# Designing a minibinder against a bacterial nucleotidyltransferase domain

The target is a bacterial nucleotidyltransferase domain-containing protein, possibly represented here by only one domain.

Target sequence: MDQREAIIIAQQYVDLVNQIYPVKQAFLFGSFAKGNSHLDSDIDIALVLDRSEDIMEKQIAMMKLRRNIDLRIEPHPFIVQDFQSSNPVAHEIMKYGIEIGKVAA

Starting binder, 76 residues: PPFLTERAREVIRRAFGDDSEEVARRLDALKRRLHASGASPSERRFYLFRFLTRAMIADSDESEEAAMAVLRALMQ

A model of the two together, with the target as the first chain:
Amino acid sequence: MDQREAIIIAQQYVDLVNQIYPVKQAFLFGSFAKGNSHLDSDIDIALVLDRSEDIMEKQIAMMKLRRNIDLRIEPHPFIVQDFQSSNPVAHEIMKYGIEIGKVAA
Amino acid sequence: PPFLTERAREVIRRAFGDDSEEVARRLDALKRRLHASGASPSERRFYLFRFLTRAMIADSDESEEAAMAVLRALMQ
Repeated sequence: MDQREAIIIAQQYVDLVNQIYPVKQAFLFGSFAKGNSHLDSDIDIALVLDRSEDIMEKQIAMMKLRRNIDLRIEPHPFIVQDFQSSNPVAHEIMKYGIEIGKVAA
Repeated sequence: PPFLTERAREVIRRAFGDDSEEVARRLDALKRRLHASGASPSERRFYLFRFLTRAMIADSDESEEAAMAVLRALMQ
């Protein structure tokens, strides 16, 4: 699977999650975003959410939702307050990740 | 706390069975390293979750729920 296929899968997943939990921003990151993926690579997806309540419940739901799209998906929810350049994980995602987009009008 | 609590160890034993001692050893080391480096709760949740998803053997509902129960215990 190449990067283009990973982006398509990530878009499908983000659209599905957004139907349940409003997603402010999303990124494909990790090996597929860096272009060094291999056969067993996860599809790492960051999902930035506005609200913090029950982040663990949302993370569980996001794991279950990947079953409708692709089992290689590893979803990583963040609240907006934690998705800032001062957070080294968020900084790396913003720097090297591919934003999974809003459809152009 | 920067270490595995006894409650967290119990949840790990339920979730991982025969592999639980090795998983607990690795999670304790990771949690201690994350705390020692000053990692925020958000950063710790990210790395601990990634470890747990990669330690899961199968993509069953029970495996995913078990991993999340462990994550919740680790973050308390």

The target's site spans a helix bearing Met56, Ile60, Met63, Lys64, Arg66 and Arg67, a strand bearing Glu74 and His76, and nearby Phe29, Asp42 and Val89. The binder meets it with helices 3 and 4 and their connecting loop.

Nothing here has been made or assayed, so all structures and binding effects are predictions. Each candidate carries replacements in the binder and is compared with the current lead, initially the starting design.

## Candidate 1

The replacements are Glu43 to Val, Phe46 to Tyr, Glu64 to Asp and Met75 to Val. On the target, Glu43 touches Pro88, Phe46 nestles among Phe29, His76 and Val89, Glu64 pairs with Arg66 and Arg67, and Met75 meets Met56. The candidate is far inferior by the score. No reliable binding geometry emerges, leaving the cause unclear.

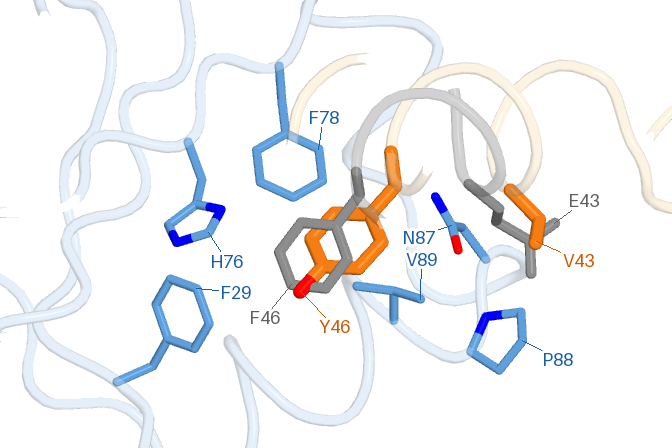
Binder Phe46 to Tyr and Glu43 to Val near target Phe29, His76 and Pro88, with old side chains gray, new ones orange and target residues blue. These views use one predicted model apiece and draw its polar contacts as dashes; the text follows the consensus of the predictions, so the two can differ.

## Candidate 2

Arg54 to His, Asp59 to Trp and Glu65 to Asp alter salt bridges to target Asp42, Arg66 and Lys64, respectively. Met68 to Thr alters packing against target Gln59 and Ile60. Together they are predicted to diminish binding. His54 hydrogen-bonds to target Asp42 and Glu74, and Trp59 finds target Ile60 and Met63, but Asp65 disengages. The new contacts may not repay the lost charge pairs.

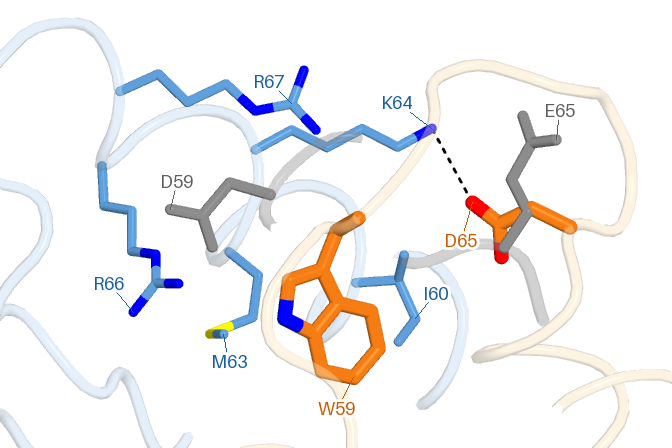
Binder Asp59 to Trp and Glu65 to Asp near target Met63, Lys64 and Arg66, with the old binder superposed on the new pose.

## Candidate 3

This candidate combines Glu43 to Asp, Asp59 to Phe, Glu65 to Asp and Met68 to Val. The originals contact target Pro88, Arg66, Lys64 and the Gln59/Ile60 patch, respectively. Predicted binding falls sharply. The placement is too uncertain for contacts to explain why.

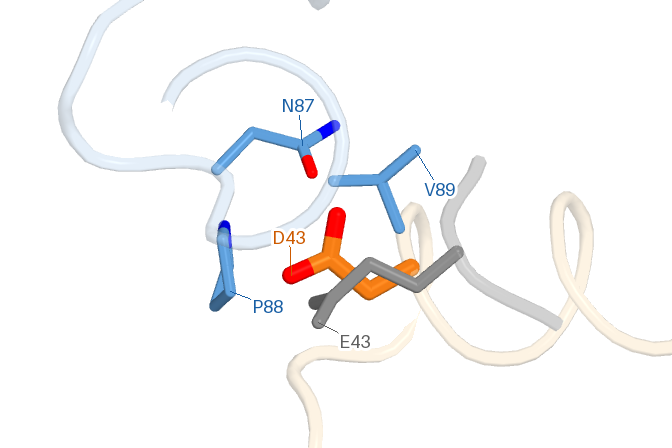
Binder Glu43 to Asp near target Pro88, with the variant superposed on the earlier pose.

## Candidate 4

Asp61 to Trp and Glu64 to Tyr replace acids that both pair with target Arg67. The result is inferior by the score. Trp61 lies against target Ile60 and Lys64, and Tyr64 hydrogen-bonds to target Arg66. Binder Ser60 also loses its backbone bond to target Arg67, so leaving that arginine without these partners may be the cost.

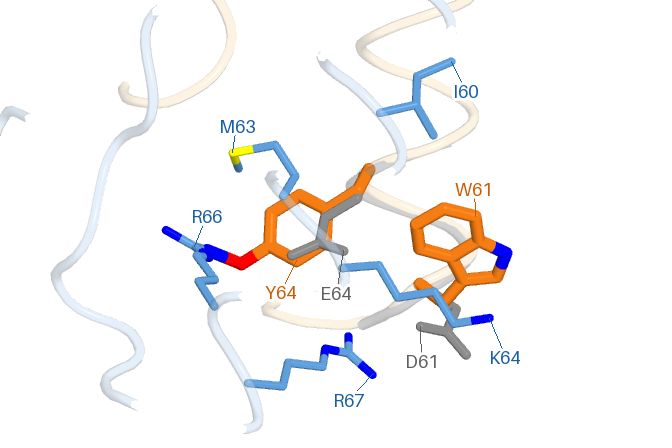
Binder Glu64 to Tyr and Asp61 to Trp near target Ile60, Arg66 and Arg67.

## Candidate 5

Glu43 to Ala trims the side chain on target Pro88, while Glu64 to Arg reverses the charge facing target Arg66 and Arg67. The pair is predicted to diminish binding greatly. Ala43 only grazes the target, and Arg64 sits close to both arginines, making repulsion a likely contributor.

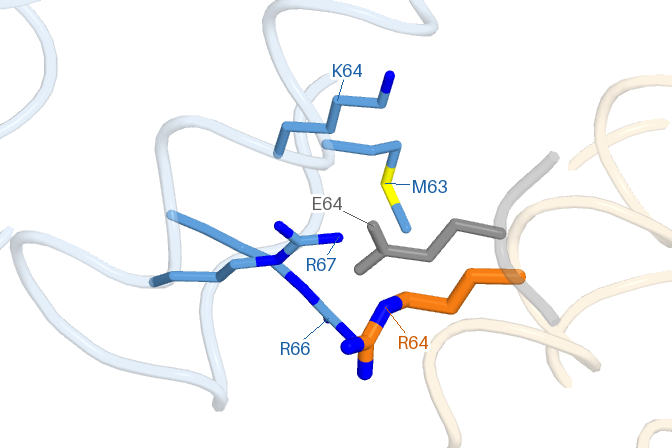
Binder Glu64 to Arg near target Met63, Arg66 and Arg67.

## Candidate 6

Phe3 to Tyr, Arg7 to Glu and Ser20 to Ala change positions without lasting target contact. Arg50 to Lys changes one that only brushes target Glu74. The candidate is superior by the score and becomes the current lead, with all four carried forward.

Lys50 forms salt bridges with target Asp44 and Glu74 and rests against His76. Its compact amine may fit between the acids better than arginine's broad tip, although the distant replacements could also contribute.

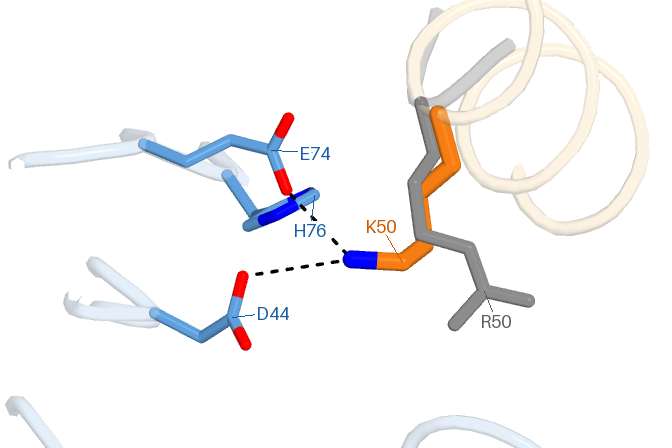
Binder Arg50 to Lys near target Asp44, Glu74 and His76.

## Candidate 7

The replacements are Ser40 to Lys, Phe49 to Trp, Asp61 to Ser and Glu64 to Arg. Ser40 skims target Asn87, Phe49 covers target Met63 and Glu74 through His76, and both acids pair with target Arg67. By the score, this is far inferior. Arg64 reaches target Glu74 but approaches the like-charged Arg66. Binder Lys50 and Thr53 lose their bonds to target Glu74, perhaps displaced by Trp49 or Arg64.

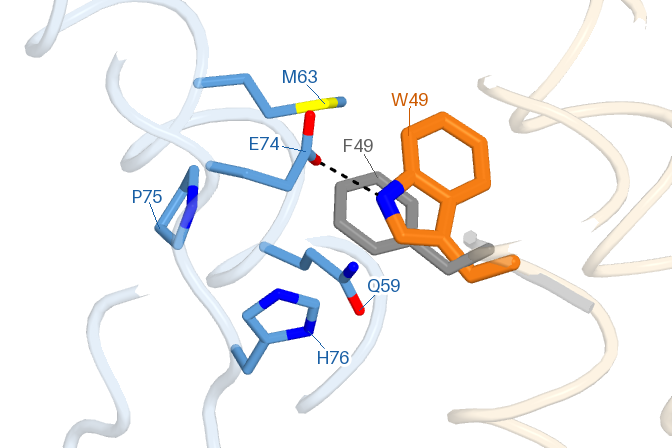
Binder Phe49 to Trp near target Met63, Glu74 and His76.

## Candidate 8

Lys50 to Arg reverts the residue bridging target Asp44 and Glu74, and Ala58 to Leu enlarges a loop residue with no stable contact. Predicted binding is essentially unchanged, and the current lead stays. Arg50 loses both salt bridges, while Leu58 gains packing on target Met63 and a backbone hydrogen bond to Arg66. Loss and gain may cancel.

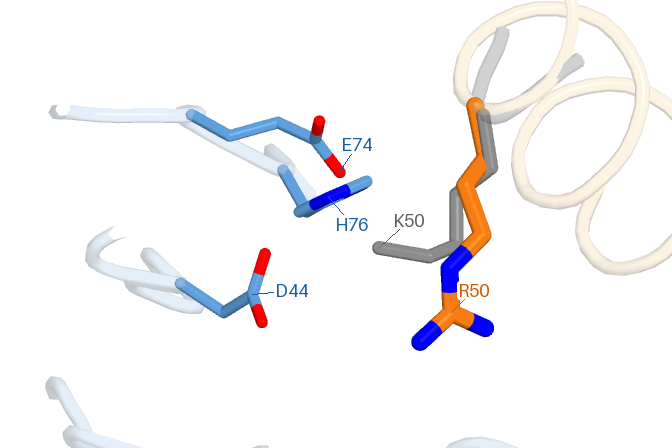
Binder Lys50 to Arg near target Asp44, Glu74 and His76.

## Candidate 9

Ala58 to Val changes the same unengaged loop position, and Leu71 to Phe enlarges a contact with target Met56. The score is about level, so neither is kept. Val58's backbone bonds to target Arg66, and Phe71 extends to target Gln59 and Ile60. Binder Phe49 and Met68 each give up some packing, possibly offsetting this.

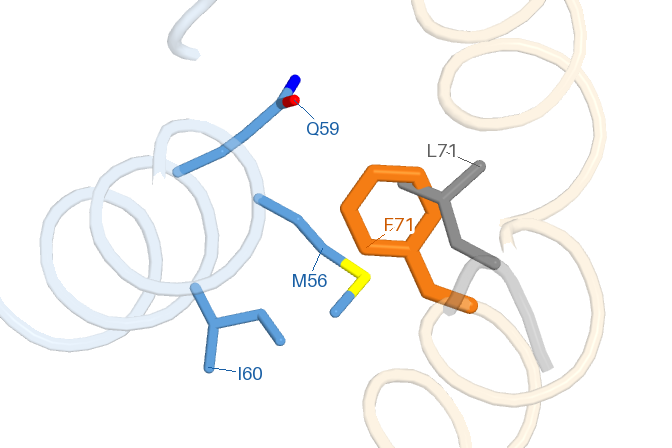
Binder Leu71 to Phe near target Met56, Gln59 and Ile60.

## Candidate 10

Arg45 to His changes a residue that hydrogen-bonds to target Gln59 and the Pro77 backbone. Phe46 to Leu changes the ring among target Phe29, His76 and Val89. A large drop in binding is predicted. His45 keeps only the Gln59 bond, and Leu46 no longer reaches Val89, suggesting that the shorter side chains fill this region poorly.

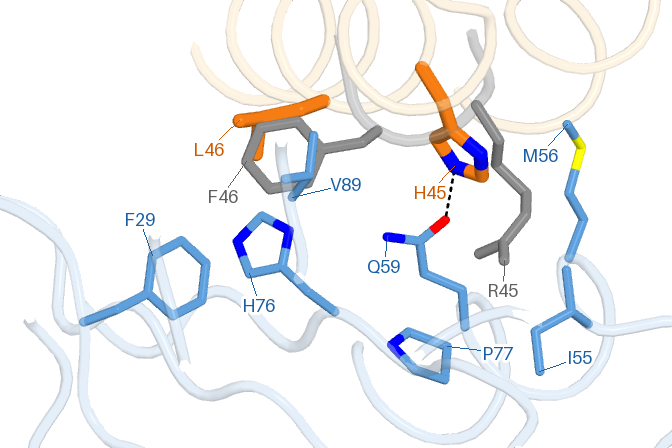
Binder Arg45 to His and Phe46 to Leu near target Phe29, Gln59, Pro77 and Val89.

## Candidate 11

Phe46 to Val, Asp61 to Trp, Glu64 to Asp and Leu71 to Thr come together. The originals engage the target's Phe29 pocket, Arg67, both arginines and Met56, respectively. The combination is far inferior by the score. Val46 touches only target Phe78, and Asp64 turns to target Lys64. The vacated pocket and lost arginine pairings plausibly both matter.

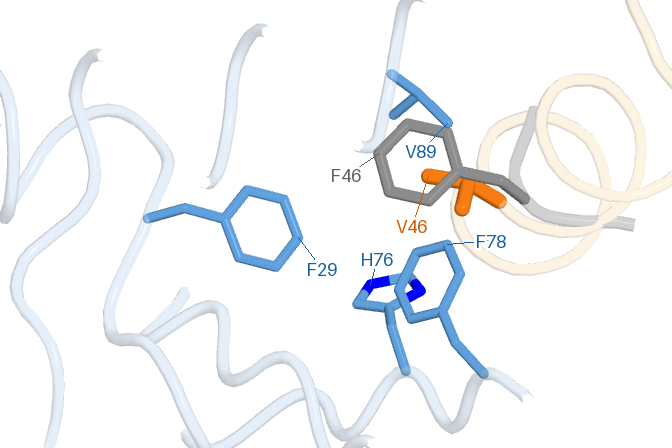
Binder Phe46 to Val near target Phe29, His76, Phe78 and Val89.

## Candidate 12

Phe49 to Ala removes the ring over target Met63 and His76, and Glu64 to Tyr removes an acid paired with target Arg66 and Arg67. This is predicted to diminish binding severely. Tyr64 hydrogen-bonds to target Arg66, but Ala49 scarcely reaches the surface. Binder Arg45 and Thr53 also lose hydrogen bonds, suggesting that the ring helps seat helix 3.

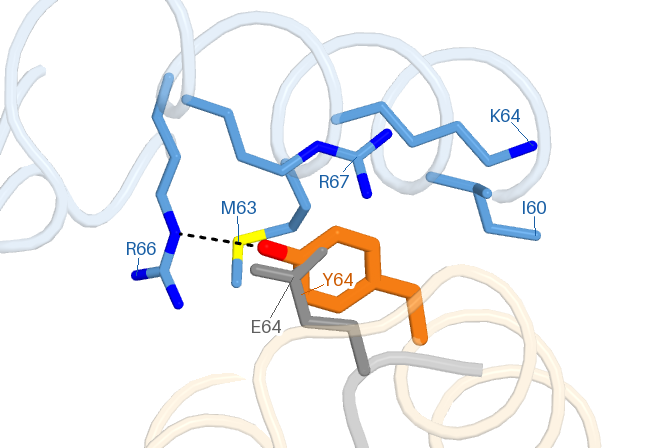
Binder Glu64 to Tyr near target Met63, Lys64 and Arg66.

## Candidate 13

Arg45 to Ile and Thr53 to Trp replace hydrogen-bond partners of the target's Gln59 and Pro77 backbone, and of its Glu74, respectively. The score marks the candidate as far inferior. Trp53 makes broad contact, including bonds to target Asp42 and Glu74, but Ile45 only rests on target Met56. Lost bonding at 45 or crowding at 53 could be responsible.

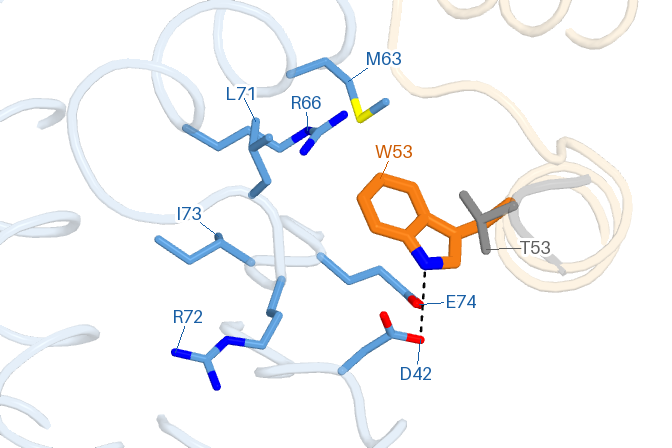
Binder Thr53 to Trp near target Asp42, Met63, Arg66 and Glu74.

## Candidate 14

Thr53 to Val removes the hydroxyl bonded to target Glu74, and Met68 to Ala shortens the side chain on target Gln59 and Ile60. Weaker binding is predicted. Val53 makes only glancing contact and Ala68 retains just Ile60, so both losses may contribute.

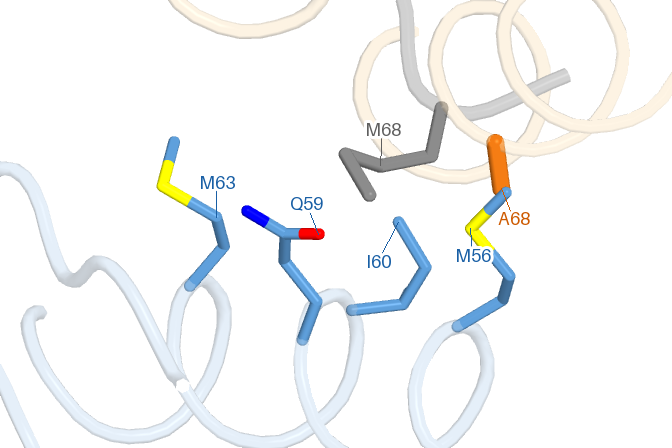
Binder Met68 to Ala near target Gln59 and Ile60.

## Candidate 15

The replacements are Phe46 to Tyr, Lys50 to Ala, Leu71 to Pro and Arg72 to Tyr. The originals engage the target's Phe29 pocket, Asp44 and Glu74, Met56, and Glu57, respectively. The outcome is far inferior by the score. No dependable pose results, though removing salt bridges and putting proline into helix 4 are both plausible liabilities.

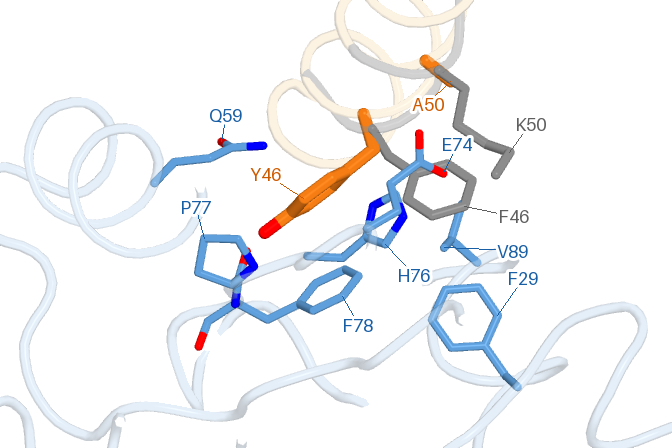
Binder Phe46 to Tyr and Lys50 to Ala near target Phe29, Glu74 and His76, with the variant superposed on the earlier pose.

## Candidate 16

Glu43 to Asn and Phe46 to Met alter contacts with target Pro88 and the Phe29 pocket. Ala58 to Phe and Asp59 to Tyr alter loop residues making little or no contact in the current lead. The set is predicted to diminish binding substantially. Met46 retains the pocket partners and Phe58 reaches target Met63, while binder Phe49 leaves target His76. The contacts do not readily explain so large a drop.

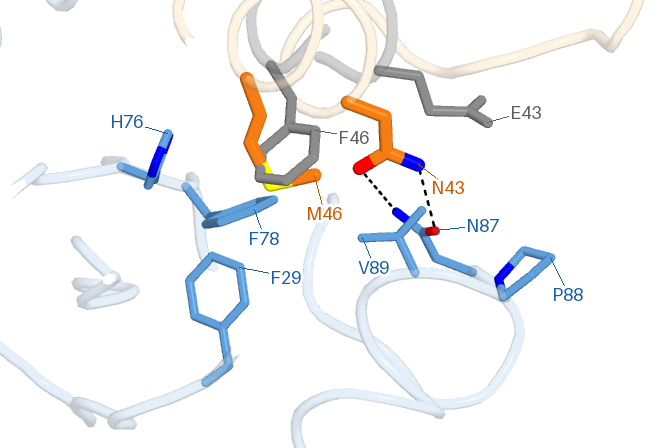
Binder Phe46 to Met and Glu43 to Asn near target Phe29, His76, Asn87 and Val89.

## Candidate 17

Phe46 to Pro replaces the ring among target Phe29, His76 and Val89, and Ala58 to Gly trims the unengaged loop position. This candidate is inferior by the score. Pro46 keeps only Val89, and Gly58 gains nothing. An underfilled pocket or a disturbed helix could account for it.

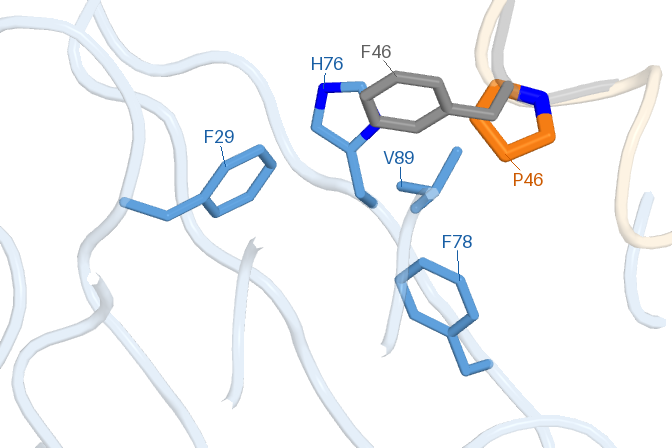
Binder Phe46 to Pro near target Phe29, His76 and Val89.

## Candidate 18

Ala58 to Met lengthens the free loop residue. Glu64 to Ile replaces an acid that touches target Met63 and pairs with Arg66 and Arg67. The pair is predicted to boost binding, and both enter the current lead.

Met58 covers target Met63 and hydrogen-bonds through its backbone to Arg66. Ile64 packs against target Ile60, Met63 and Lys64. This shared hydrophobic patch probably outweighs the lost salt bridges, especially as binder Asp61 still pairs with target Arg67. Neither replacement is tested alone.

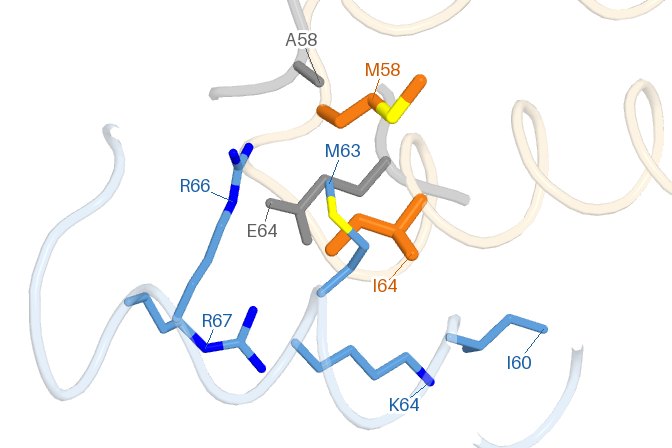
Binder Glu64 to Ile and Ala58 to Met near target Ile60, Met63 and Arg66.

## Candidate 19

Glu43 to Val changes the contact with target Pro88, and Arg45 to Lys changes the partner of target Gln59 and the Pro77 backbone. The score barely moves, and the current lead stands. Val43 adds target Val89, while Lys45 keeps its packing and the Gln59 bond but loses Pro77. A long, positive side chain apparently preserves most of this position's role.

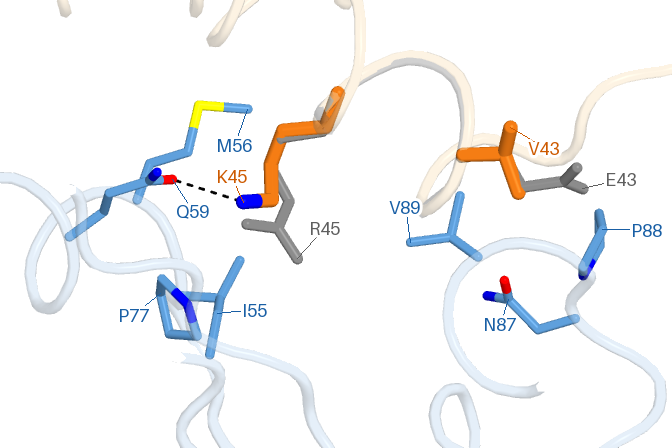
Binder Arg45 to Lys and Glu43 to Val near target Gln59, Pro77, Pro88 and Val89.

## The resulting design

Candidate 18 is the best overall, superior to the start by the score and with a confidently predicted interface. It carries Tyr3, Glu7, Ala20, Lys50, Met58 and Ile64.

Final sequence: PPYLTEEAREVIRRAFGDDAEEVARRLDALKRRLHASGASPSERRFYLFKFLTRAMIMDSDESIEAAMAVLRALMQ

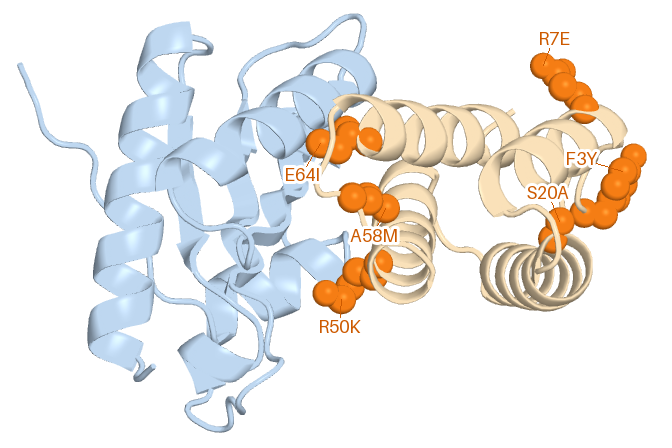
The final complex, with the target pale blue, the binder pale orange and side chains that differ from the start as orange spheres.

## What this target wants from a binder

Because replacements come in groups, preferences at single positions remain inferences. On binder helix 3, the predictions favor phenylalanine at 46, among target Phe29, His76 and Val89, and at 49, over target Met63 and His76. They favor a long, positive residue at 45 to reach target Gln59. Binder Lys50, Thr53 and Arg54 complement the target's acidic cluster of Asp42, Asp44 and Glu74.

In the loop and helix 4, the predictions favor hydrophobic cover for target Met56, Ile60 and Met63, supplied by binder Met58, Ile64, Met68, Leu71 and Met75. Around it, binder Asp59, Asp61 and Glu65 balance target Arg66, Arg67 and Lys64.

The predictions argue against replacing either phenylalanine, shortening 45 or 68, placing arginine at 64, or trading the loop-side acids for bulky aromatics. Added contacts often bring no predicted gain when established packing or polar partners are lost alongside them.